Interviewer: The target is a TfoX family protein from Alphaproteobacteria, and the sequence may be just one of its domains. The binder is a 65-residue minibinder. Every structure and every outcome here is computed, not measured, so whether any design really binds is unknown.

Target sequence: MRRSQDFFEIDLATARKPDFVDFLEAEFNRLVKVETLRFFGGWQFRAAGKQFAILMRDVLYFIADPAMRAELEAAGSQPFSYHKDGRLVVVGRYFSAPDDVMDDIDKLHHWTARAINIS

Starting binder sequence: QDELVEFFFDMLKYYAEHGVFDKKKGRMEFFAEVMRDNIKNFSEEEQRVFKKAWDRFLEQEKAKQ

Computed backbone of the complex, before any changes:
């Protein structure tokens, strides 16, 4: 009977930003003041009132203009996409961070600064 | 902006299906609470896009009843 009532109580005991979100927030704040907020089933990052990145299903995506998209594609990045009724839907606003940003903090900071300057 | 409206709409559906819910509250009441956090700092333009997706989502949810 009381199972669904316990949802908030249980989540309050464990309802923290994931360690990965905390890490990203800390690194982004080394560049500028960053707000970290929920974004549907994931997280978003904003600077000066503008969204510059989201984290969805454990993948970091940057908002990129055409020049940045070309550089991200050359580095192996892909646009955000999902399947709907057997069709691939592409959301070209968001491009995945290159895989090596997690192993090279200077690269993470580089792409973050690029995304923030676009916003 | 149709692309972003479609994205927001699909994310609303996904989150409603896979989000953590208090099953004792009405689904729409809980969902509205969660969405307030999502749009808290949206620009005016982002708010307009979200409103289109939200209205469409509500219409589809009513049609299922």
């Amino acid at each position: 009977m009381r199972r669904s009532q316990d949802f908030f109580e249980i989540d309050l005991a464990t309802a923290r930003k994931p360690d990965f979100v905390d890490f990203l927030e800390a690194e982004f704040n080394r560049l500028v003041k960053v707000e970290t907020l929920r974004f549907f089933g994931g997280w978003q990052f904003r600077a000066a009132g503008k969204q510059f990145a989201i984290l969805m299903r454990d993948v970091l995506y940057f908002i990129a203009d055409p020049a940045m998209r070309a550089e991200l594609e050359a580095a192996g990045s892909q646009p955000f996409s999902y399947h709907k009724d057997g069709r691939l839907v592409v959301v070209g606003r968001y491009f995945s961070a290159p895989d090596d940003v997690m192993d090279d903090i200077d690269k993470l900071h580089h792409w973050t600064a690029r995304a923030i300057n676009i916003s | 902006q149709d692309e972003l409206v479609e994205f927001f709409f699909d994310m609303l559906k996904y989150y409603a299906e896979h989000g953590v819910f208090d099953k004792k509250k009405g689904r729409m009441e809980f969902f509205a609470e969660v969405m307030r956090d999502n749009i808290k700092n949206f620009s005016e333009e982002e708010q307009r896009v979200f409103k289109k997706a939200w209205d469409r989502f509500l219409e589809q949810e009513k049609a299922k009843q």

How does the starting design sit?

Designer: It is a three-helix protein, and helix 1 does most of the work. In the model, the binder's Phe7 packs into a greasy patch made by the target's Phe39, Phe80, Tyr82, Val91 and Tyr94. Phe8, Met11, Leu12 and Tyr15 gather around the target's Phe40. Beside them, the binder's Glu6 and Asp10 form salt bridges with the target's Lys84. Further along, the loop after helix 2 runs past the target's Leu37 and Arg46, and Glu46 on helix 3 pairs with that same Arg46. So the site is an aromatic centre with a basic rim.

Interviewer: Start with Lys24His. What does that residue do?

Designer: Lys24 sits in the loop between helices 1 and 2 and has no steady contact with the target. The edit is predicted to be neutral, so the starting design remains the current lead. His24 makes no steady contact either, which probably explains the result.

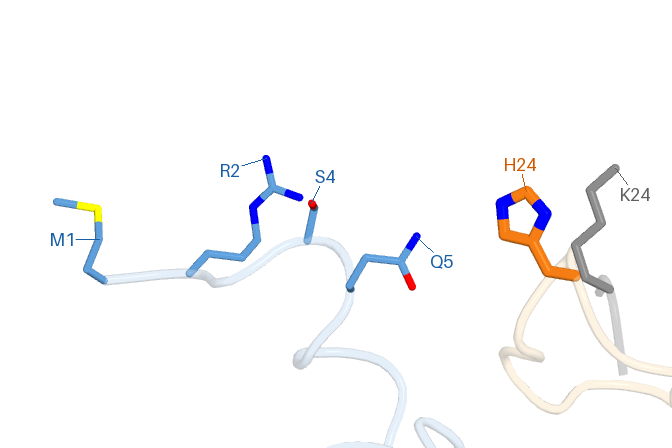
Lys24His, with the old side chain in gray, the new one in orange and the target's Met1, Arg2, Ser4 and Gln5 in blue. These views use one predicted model apiece and draw its polar contacts as dashes; some don't hold up in repeat predictions, and the text doesn't count them.

Interviewer: Next is Met11Ser, on helix 1.

Designer: Met11 packs on the target's Phe40 and Met56. Swapping it for serine is predicted to leave binding about the same, and the lead stays as it is. Ser11 still touches Phe40 but loses Met56. Elsewhere, the binder's Glu6 gains a salt bridge with the target's Arg87 and packs on Val89, and Phe21 reaches Leu12. Against that, Glu3 loses its hydrogen bond to the backbone of the target's Gly92, and Met35 leaves Phe40. Perhaps the gains and losses roughly cancel.

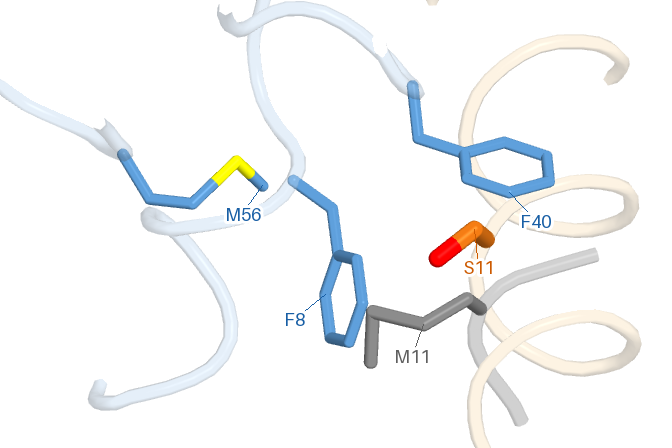
Met11Ser beside the target's Phe8, Phe40 and Met56.

Interviewer: Asp10Glu keeps the charge. What is Asp10 doing?

Designer: It is busy: a hydrogen bond to the target's Tyr82, a salt bridge with Lys84, and packing against both. The edit is predicted to impair binding, so it is not carried forward. The model gives no dependable placement for Glu10. Since the charge is unchanged, the likely culprit is size: the longer side chain may not fit where aspartate does.

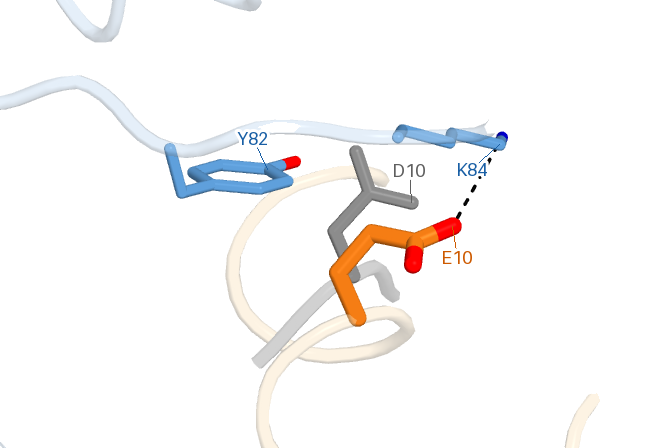
Asp10Glu near the target's Tyr82 and Lys84.

Interviewer: Then two edits together, Leu4Phe/Val20Ala.

Designer: Leu4, near the start of helix 1, packs on the target's Arg93. Val20, in the first loop, packs on the target's Asp11. The pair is predicted to bind worse, and the lead is unchanged. Neither new side chain is placed reliably, so the contacts don't explain the drop, and nothing here separates the bulkier Phe4 from the smaller Ala20.

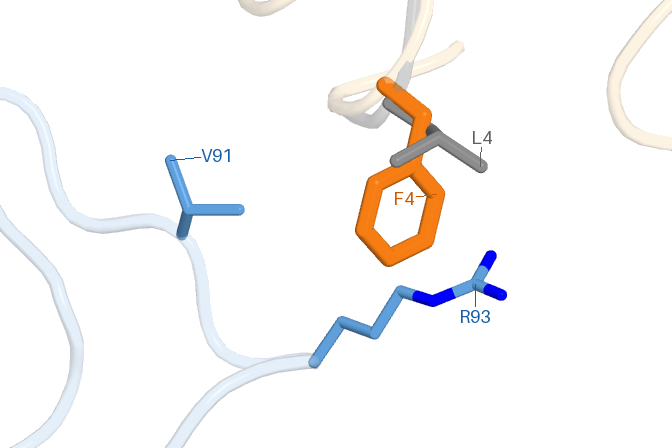
Leu4Phe, from the design that also carries Val20Ala, near the target's Val91 and Arg93.

Interviewer: Now four at once: Phe7Asn/Tyr14Ser/Tyr15Phe/Lys23Glu.

Designer: Phe7 fills the aromatic patch, touching the target's Phe39, Phe80, Tyr82, Val91 and Tyr94. Tyr15 packs on Phe40 and Gly41, while Tyr14 and Lys23 have no steady contact. The combination is predicted to weaken binding severely, and it is dropped. There is no trustworthy pose to read. A polar asparagine in place of Phe7 looks like a poor match for so greasy a patch, but the four edits came together, so that remains a suspicion.

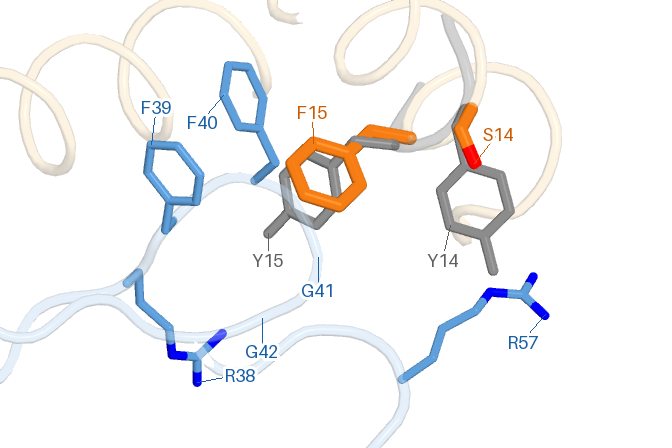
Tyr15Phe and Tyr14Ser, with the variant laid onto the earlier design's pose, near the target's Arg38, Phe39, Phe40, Gly41, Gly42 and Arg57.

Interviewer: What about Phe21His, back in the first loop?

Designer: Phe21 has no steady contact with the target. Its replacement is predicted to be neutral, and the lead stands. His21 finds no partner either, so this position seems to lie outside the working interface.

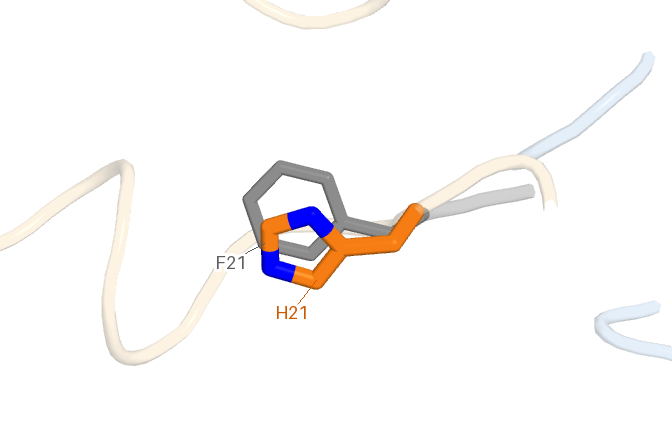
Phe21His, with the old binder laid onto the new pose and no target residue close enough to be drawn.

Interviewer: And Tyr14His, by itself this time?

Designer: Tyr14 is on helix 1 but makes no steady contact with the target. The edit is predicted to make no real difference, and the lead is kept. His14 is equally idle. A helix has more than one face, and this residue does not appear to be on the one that counts.

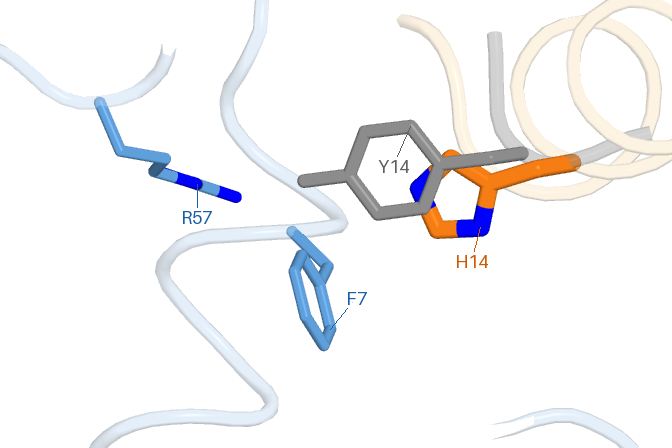
Tyr14His, with the target's Phe7 and Arg57 drawn.

Interviewer: Phe8Ala/Glu46Ala trims two side chains that do touch the target.

Designer: Yes. Phe8 packs on the target's Phe39 and Phe40, and Glu46 on helix 3 holds a salt bridge with Arg46. The double edit is predicted to destabilize the complex, so the lead does not change. The model places neither alanine with confidence. Alanine can supply neither the aromatic ring nor the negative charge, so either loss could matter, and this design cannot say which does.

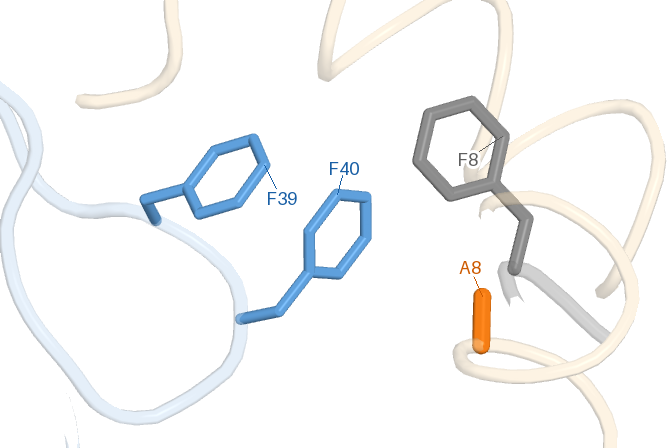
Phe8Ala, from the design that also carries Glu46Ala, near the target's Phe39 and Phe40.

Interviewer: Glu6Phe/Lys24Leu comes next.

Designer: Glu6 pairs with the target's Lys84, and Lys24 is the loop residue with no steady contact. This design is predicted to bind far worse and is set aside. No clear pose emerges. The inference is that a greasy ring at position 6 gives up the charge that suits a basic neighbour, though Leu24 came along with it.

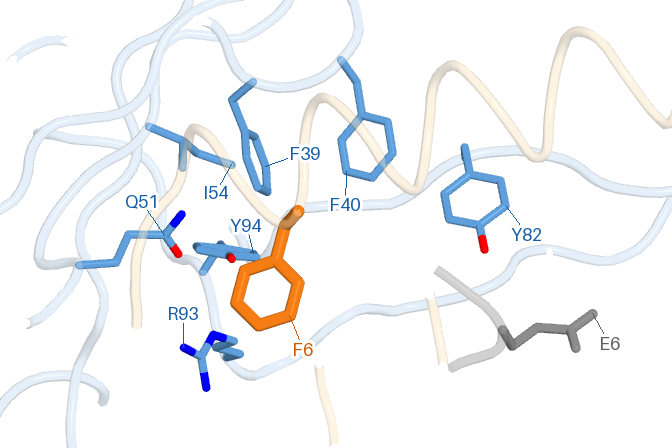
Glu6Phe, with the variant laid onto the earlier design's pose, near the target's Phe39, Phe40, Gln51, Ile54, Tyr82, Arg93 and Tyr94.

Interviewer: Glu6Arg/Lys25Leu tries the opposite charge at that position.

Designer: The lead still has the Glu6 salt bridge with the target's Lys84, while Lys25 has no steady contact. The pair is predicted to be deleterious, and it goes no further. Again the new residues have no reliable placement. Arginine would bring positive charge towards a lysine, which should repel, but Leu25 is a second change that cannot be ruled out.

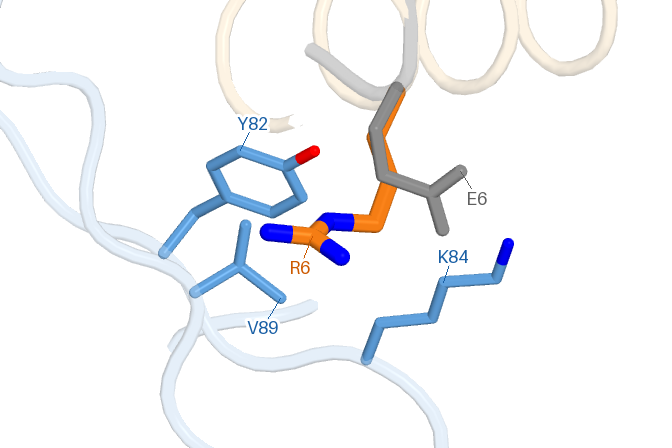
Glu6Arg near the target's Tyr82, Lys84 and Val89.

Interviewer: Asn41Gly moves to the loop before helix 3.

Designer: Asn41 packs on the target's Leu37, and its backbone hydrogen-bonds to Arg46. Removing the side chain is predicted to be neutral, so the lead holds. The pose shifts, and Gly41 keeps only faint contact with Leu37 and Arg46. The asparagine side chain seems dispensable in this setting.

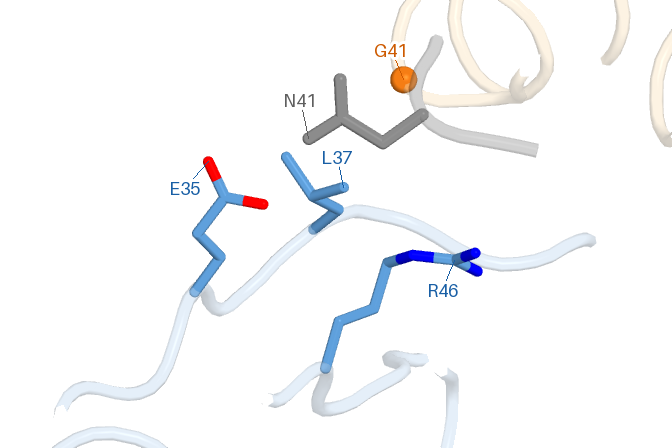
Asn41Gly near the target's Glu35, Leu37 and Arg46.

Interviewer: Another foursome: Met11Leu/Lys23Thr/Lys25Ile/Glu46Asp.

Designer: Met11 covers the target's Phe40 and Met56, and Glu46 bridges to Arg46. The two lysines have no steady contact. Together the edits are predicted to weaken binding, and the lead survives. With no firm pose, the cause stays open. The shorter Asp46 might reach Arg46 less well, but that is only one candidate among four.

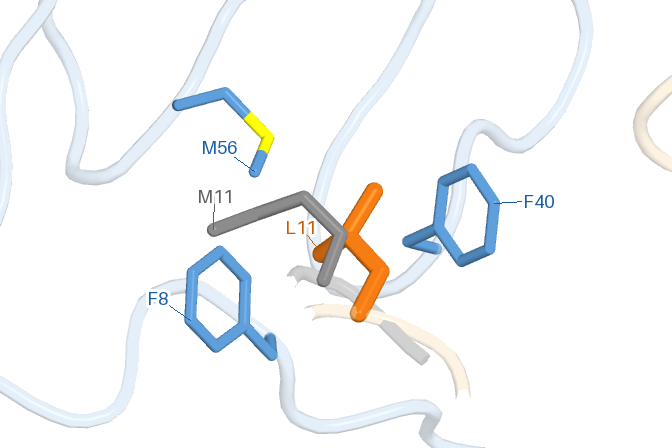
Met11Leu near the target's Phe8, Phe40 and Met56.

Interviewer: Position 11 again, with Met11Arg alone.

Designer: The residue being replaced is the same methionine on the target's Phe40 and Met56. This edit is predicted to improve binding by a large margin, and it becomes the current lead. Arg11 still packs on Phe40 and adds a hydrogen bond to that residue's backbone. Glu6 now bridges to Arg87 and packs on Val89, and Glu3 packs on Val90. Some contacts go: Glu3 loses its hydrogen bond to Gly92, Phe7 leaves Val91 and Leu12 leaves Phe40. The same Glu6 gains appear with Ser11, which is predicted to be merely neutral, so the likelier reason is arginine's combination of reach and polarity.

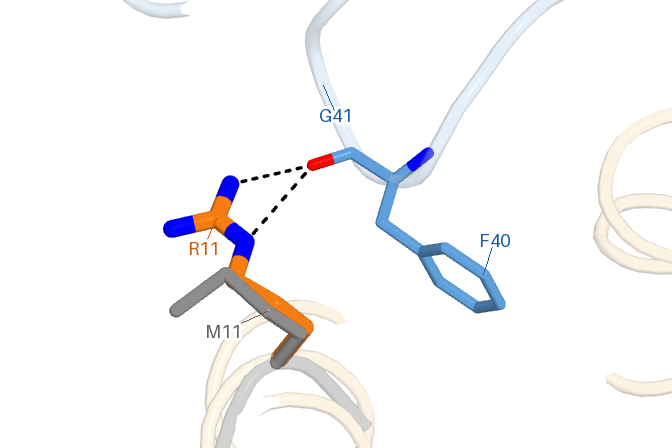
Met11Arg, with the old binder laid onto the new pose, near the target's Phe40 and Gly41.

Interviewer: With Arg11 in place, try Phe9Leu/Tyr15Phe/Arg27His/Asn41Phe.

Designer: In this lead, Tyr15 packs on the target's Leu12 and Phe40 and hydrogen-bonds to the backbone of Gly41. Asn41 hydrogen-bonds to Glu35, packs on Leu37 and bonds to Arg46 through its backbone. Phe9 only grazes Lys84, and Arg27 has no steady contact. The set is predicted to bind much worse, so the Arg11 design stays in front. No pose is dependable. Phe15 would lack the hydroxyl behind Tyr15's hydrogen bond, and Phe41 is bulky for its loop, but the blame cannot be divided.

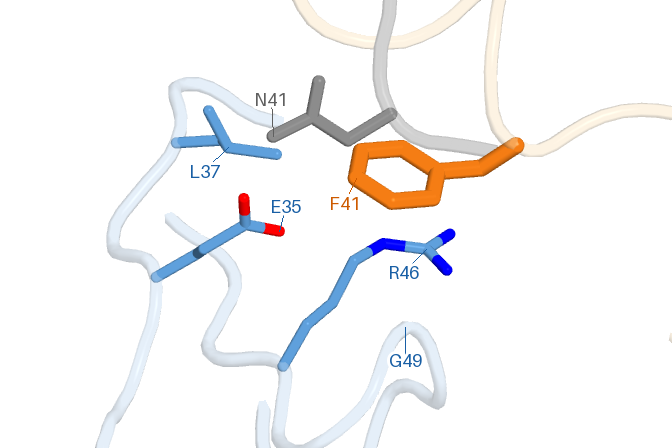
Asn41Phe near the target's Glu35, Leu37, Arg46 and Gly49.

Interviewer: Tyr15Lys/Val34Asp keeps up the pressure on Tyr15.

Designer: Tyr15 has the same three contacts as before, and Val34 on helix 2 is only loosely near the target's Leu12. This pair is predicted to impair binding badly, and the lead is untouched. Here the model does show a pose. Lys15 keeps Leu12 but loses Phe40 and Gly41, and Asp34 touches nothing steadily. Phe42 picks up Phe40, yet Asn38 loses Arg38 and its contacts with Phe39. Losing an aromatic ring beside Phe40 is a plausible reason, with Asp34 as a possible accomplice.

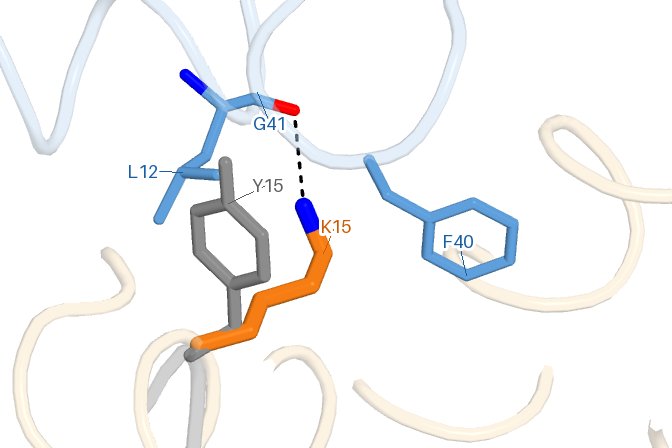
Tyr15Lys near the target's Leu12, Phe40 and Gly41.

Interviewer: Phe8Tyr/Asn41Gly brings the glycine back with a partner.

Designer: Phe8 packs on the target's Phe39 and Phe40, and Asn41 has its contacts with Glu35, Leu37 and Arg46. The pair is predicted to strengthen binding, and it takes over as the current lead. Tyr8 keeps both aromatic contacts. Gly41 keeps the backbone hydrogen bond to Arg46, while the binder's Lys40 now packs on Leu37. Glycine alone is predicted to be neutral in the starting design, but that is a different background, so the gain can't be assigned to either edit.

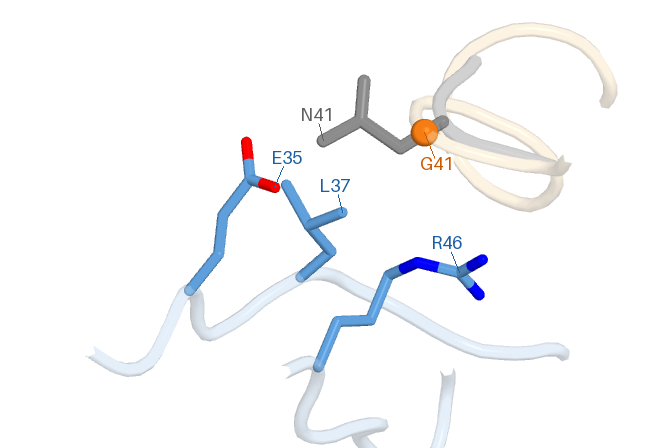
Asn41Gly, from the design that also carries Phe8Tyr, near the target's Glu35, Leu37 and Arg46.

Interviewer: Glu6Ile now tests position 6 without a companion.

Designer: In this lead, Glu6 bridges to both Lys84 and Arg87 and packs on Val89. The edit is predicted to weaken binding drastically, and it is rejected. Ile6 has no settled pose. Isoleucine is greasy and uncharged, so it cannot answer the two basic residues. Because this edit stands alone, it makes the clearest case for an acid here.

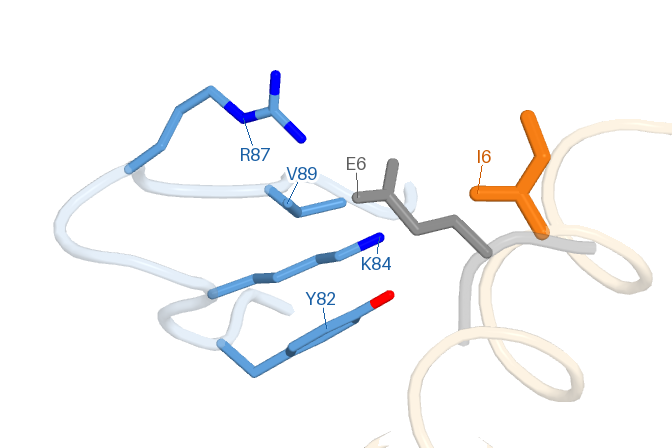
Glu6Ile near the target's Tyr82, Lys84, Arg87 and Val89.

Interviewer: Lys13Glu/Phe21Tyr/Phe31Tyr/Ile39Ala is a wider change.

Designer: Of the four old residues, only Ile39 has a steady contact, packing on the target's Phe40. The group is predicted to be beneficial, and it becomes the current lead. Glu13 forms a new salt bridge with Lys84, and Lys40's backbone gains a hydrogen bond to Gln44. Tyr21, Tyr31 and Ala39 make no steady contact. There are costs: Glu6 gives up Lys84, Arg11 loses its hydrogen bond to Phe40's backbone, and Met35 leaves Phe40. Glu13's new charge pairing is an attractive explanation, but no design isolates it.

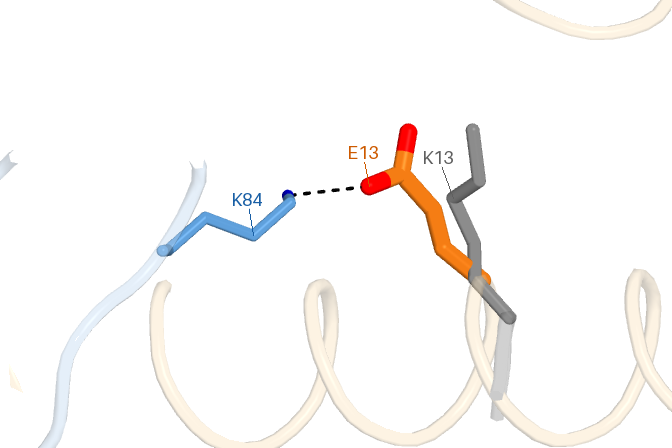
Lys13Glu near the target's Lys84.

Interviewer: And Lys40Pro, measured against that lead?

Designer: Lys40 packs on the target's Leu37, with its backbone hydrogen-bonded to Gln44. Proline is predicted to perform about equally, so the lead is not replaced. Pro40 keeps both contacts, and Ala39 now packs on Phe40. The unchanged contacts fit the flat result, and the lysine's charge seems unnecessary here.

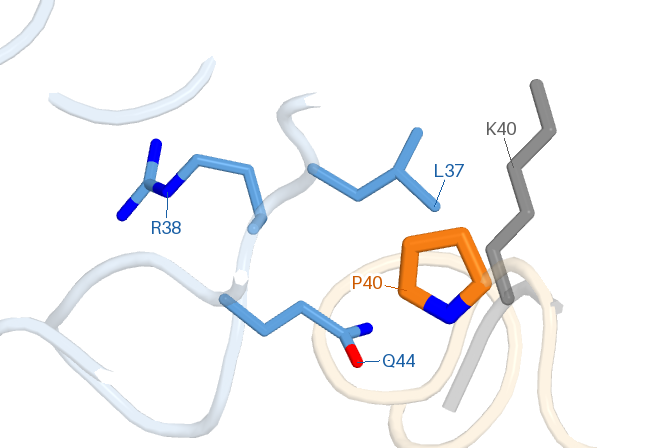
Lys40Pro near the target's Leu37, Arg38 and Gln44.

Interviewer: So which design comes out on top overall?

Designer: The one with Glu13, Tyr21, Tyr31 and Ala39, built on Arg11, Tyr8 and Gly41. It is predicted to bind far better than the starting design, and its modelled interface is confident.

Best binder sequence: QDELVEFYFDRLEYYAEHGVYDKKKGRMEFYAEVMRDNAKGFSEEEQRVFKKAWDRFLEQEKAKQ

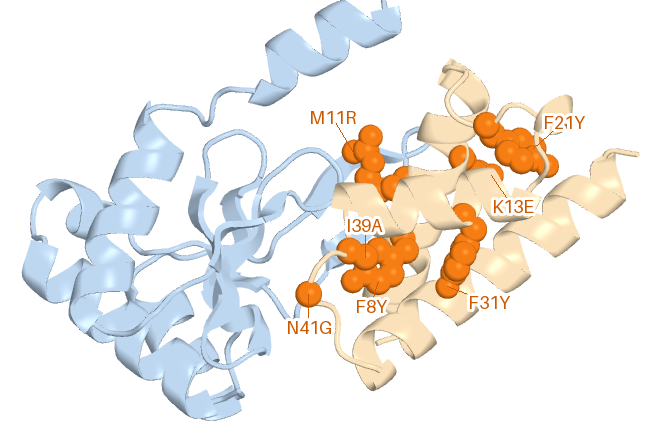
The whole complex, with the target in pale blue, the binder in pale orange and the side chains that differ from the start shown as orange spheres.

Interviewer: What, then, does this target want from a binder?

Designer: The predictions favor a helix that presents aromatic and acidic side chains together. Phe7 covers the greasy patch around the target's Phe39, Phe80 and Tyr82, and an aromatic residue at position 8, phenylalanine or tyrosine, sits on Phe39 and Phe40. Tyr15 looks worth keeping, since every design that changes it fares much worse, though always with other edits alongside.

The basic rim wants acids. Glu6 is the firmest case, because phenylalanine, arginine and isoleucine are all predicted to hurt there, the last of them alone. Asp10 should stay aspartate, as even glutamate is predicted to be worse. Glu13 facing Lys84 and Glu46 facing Arg46 make sense, but neither is proven by a single edit.

At position 11, the predictions favor arginine clearly over methionine or serine. In the loop, glycine at 41 is tolerated, and positions 40 and 41 can serve through their backbones. Positions 14, 21 and 24 accept histidine without predicted harm, so they offer room for other needs.

What to avoid is greasy or basic side chains at position 6, and a polar residue in place of Phe7, with the caution that the Phe7 evidence comes from a bundle of edits.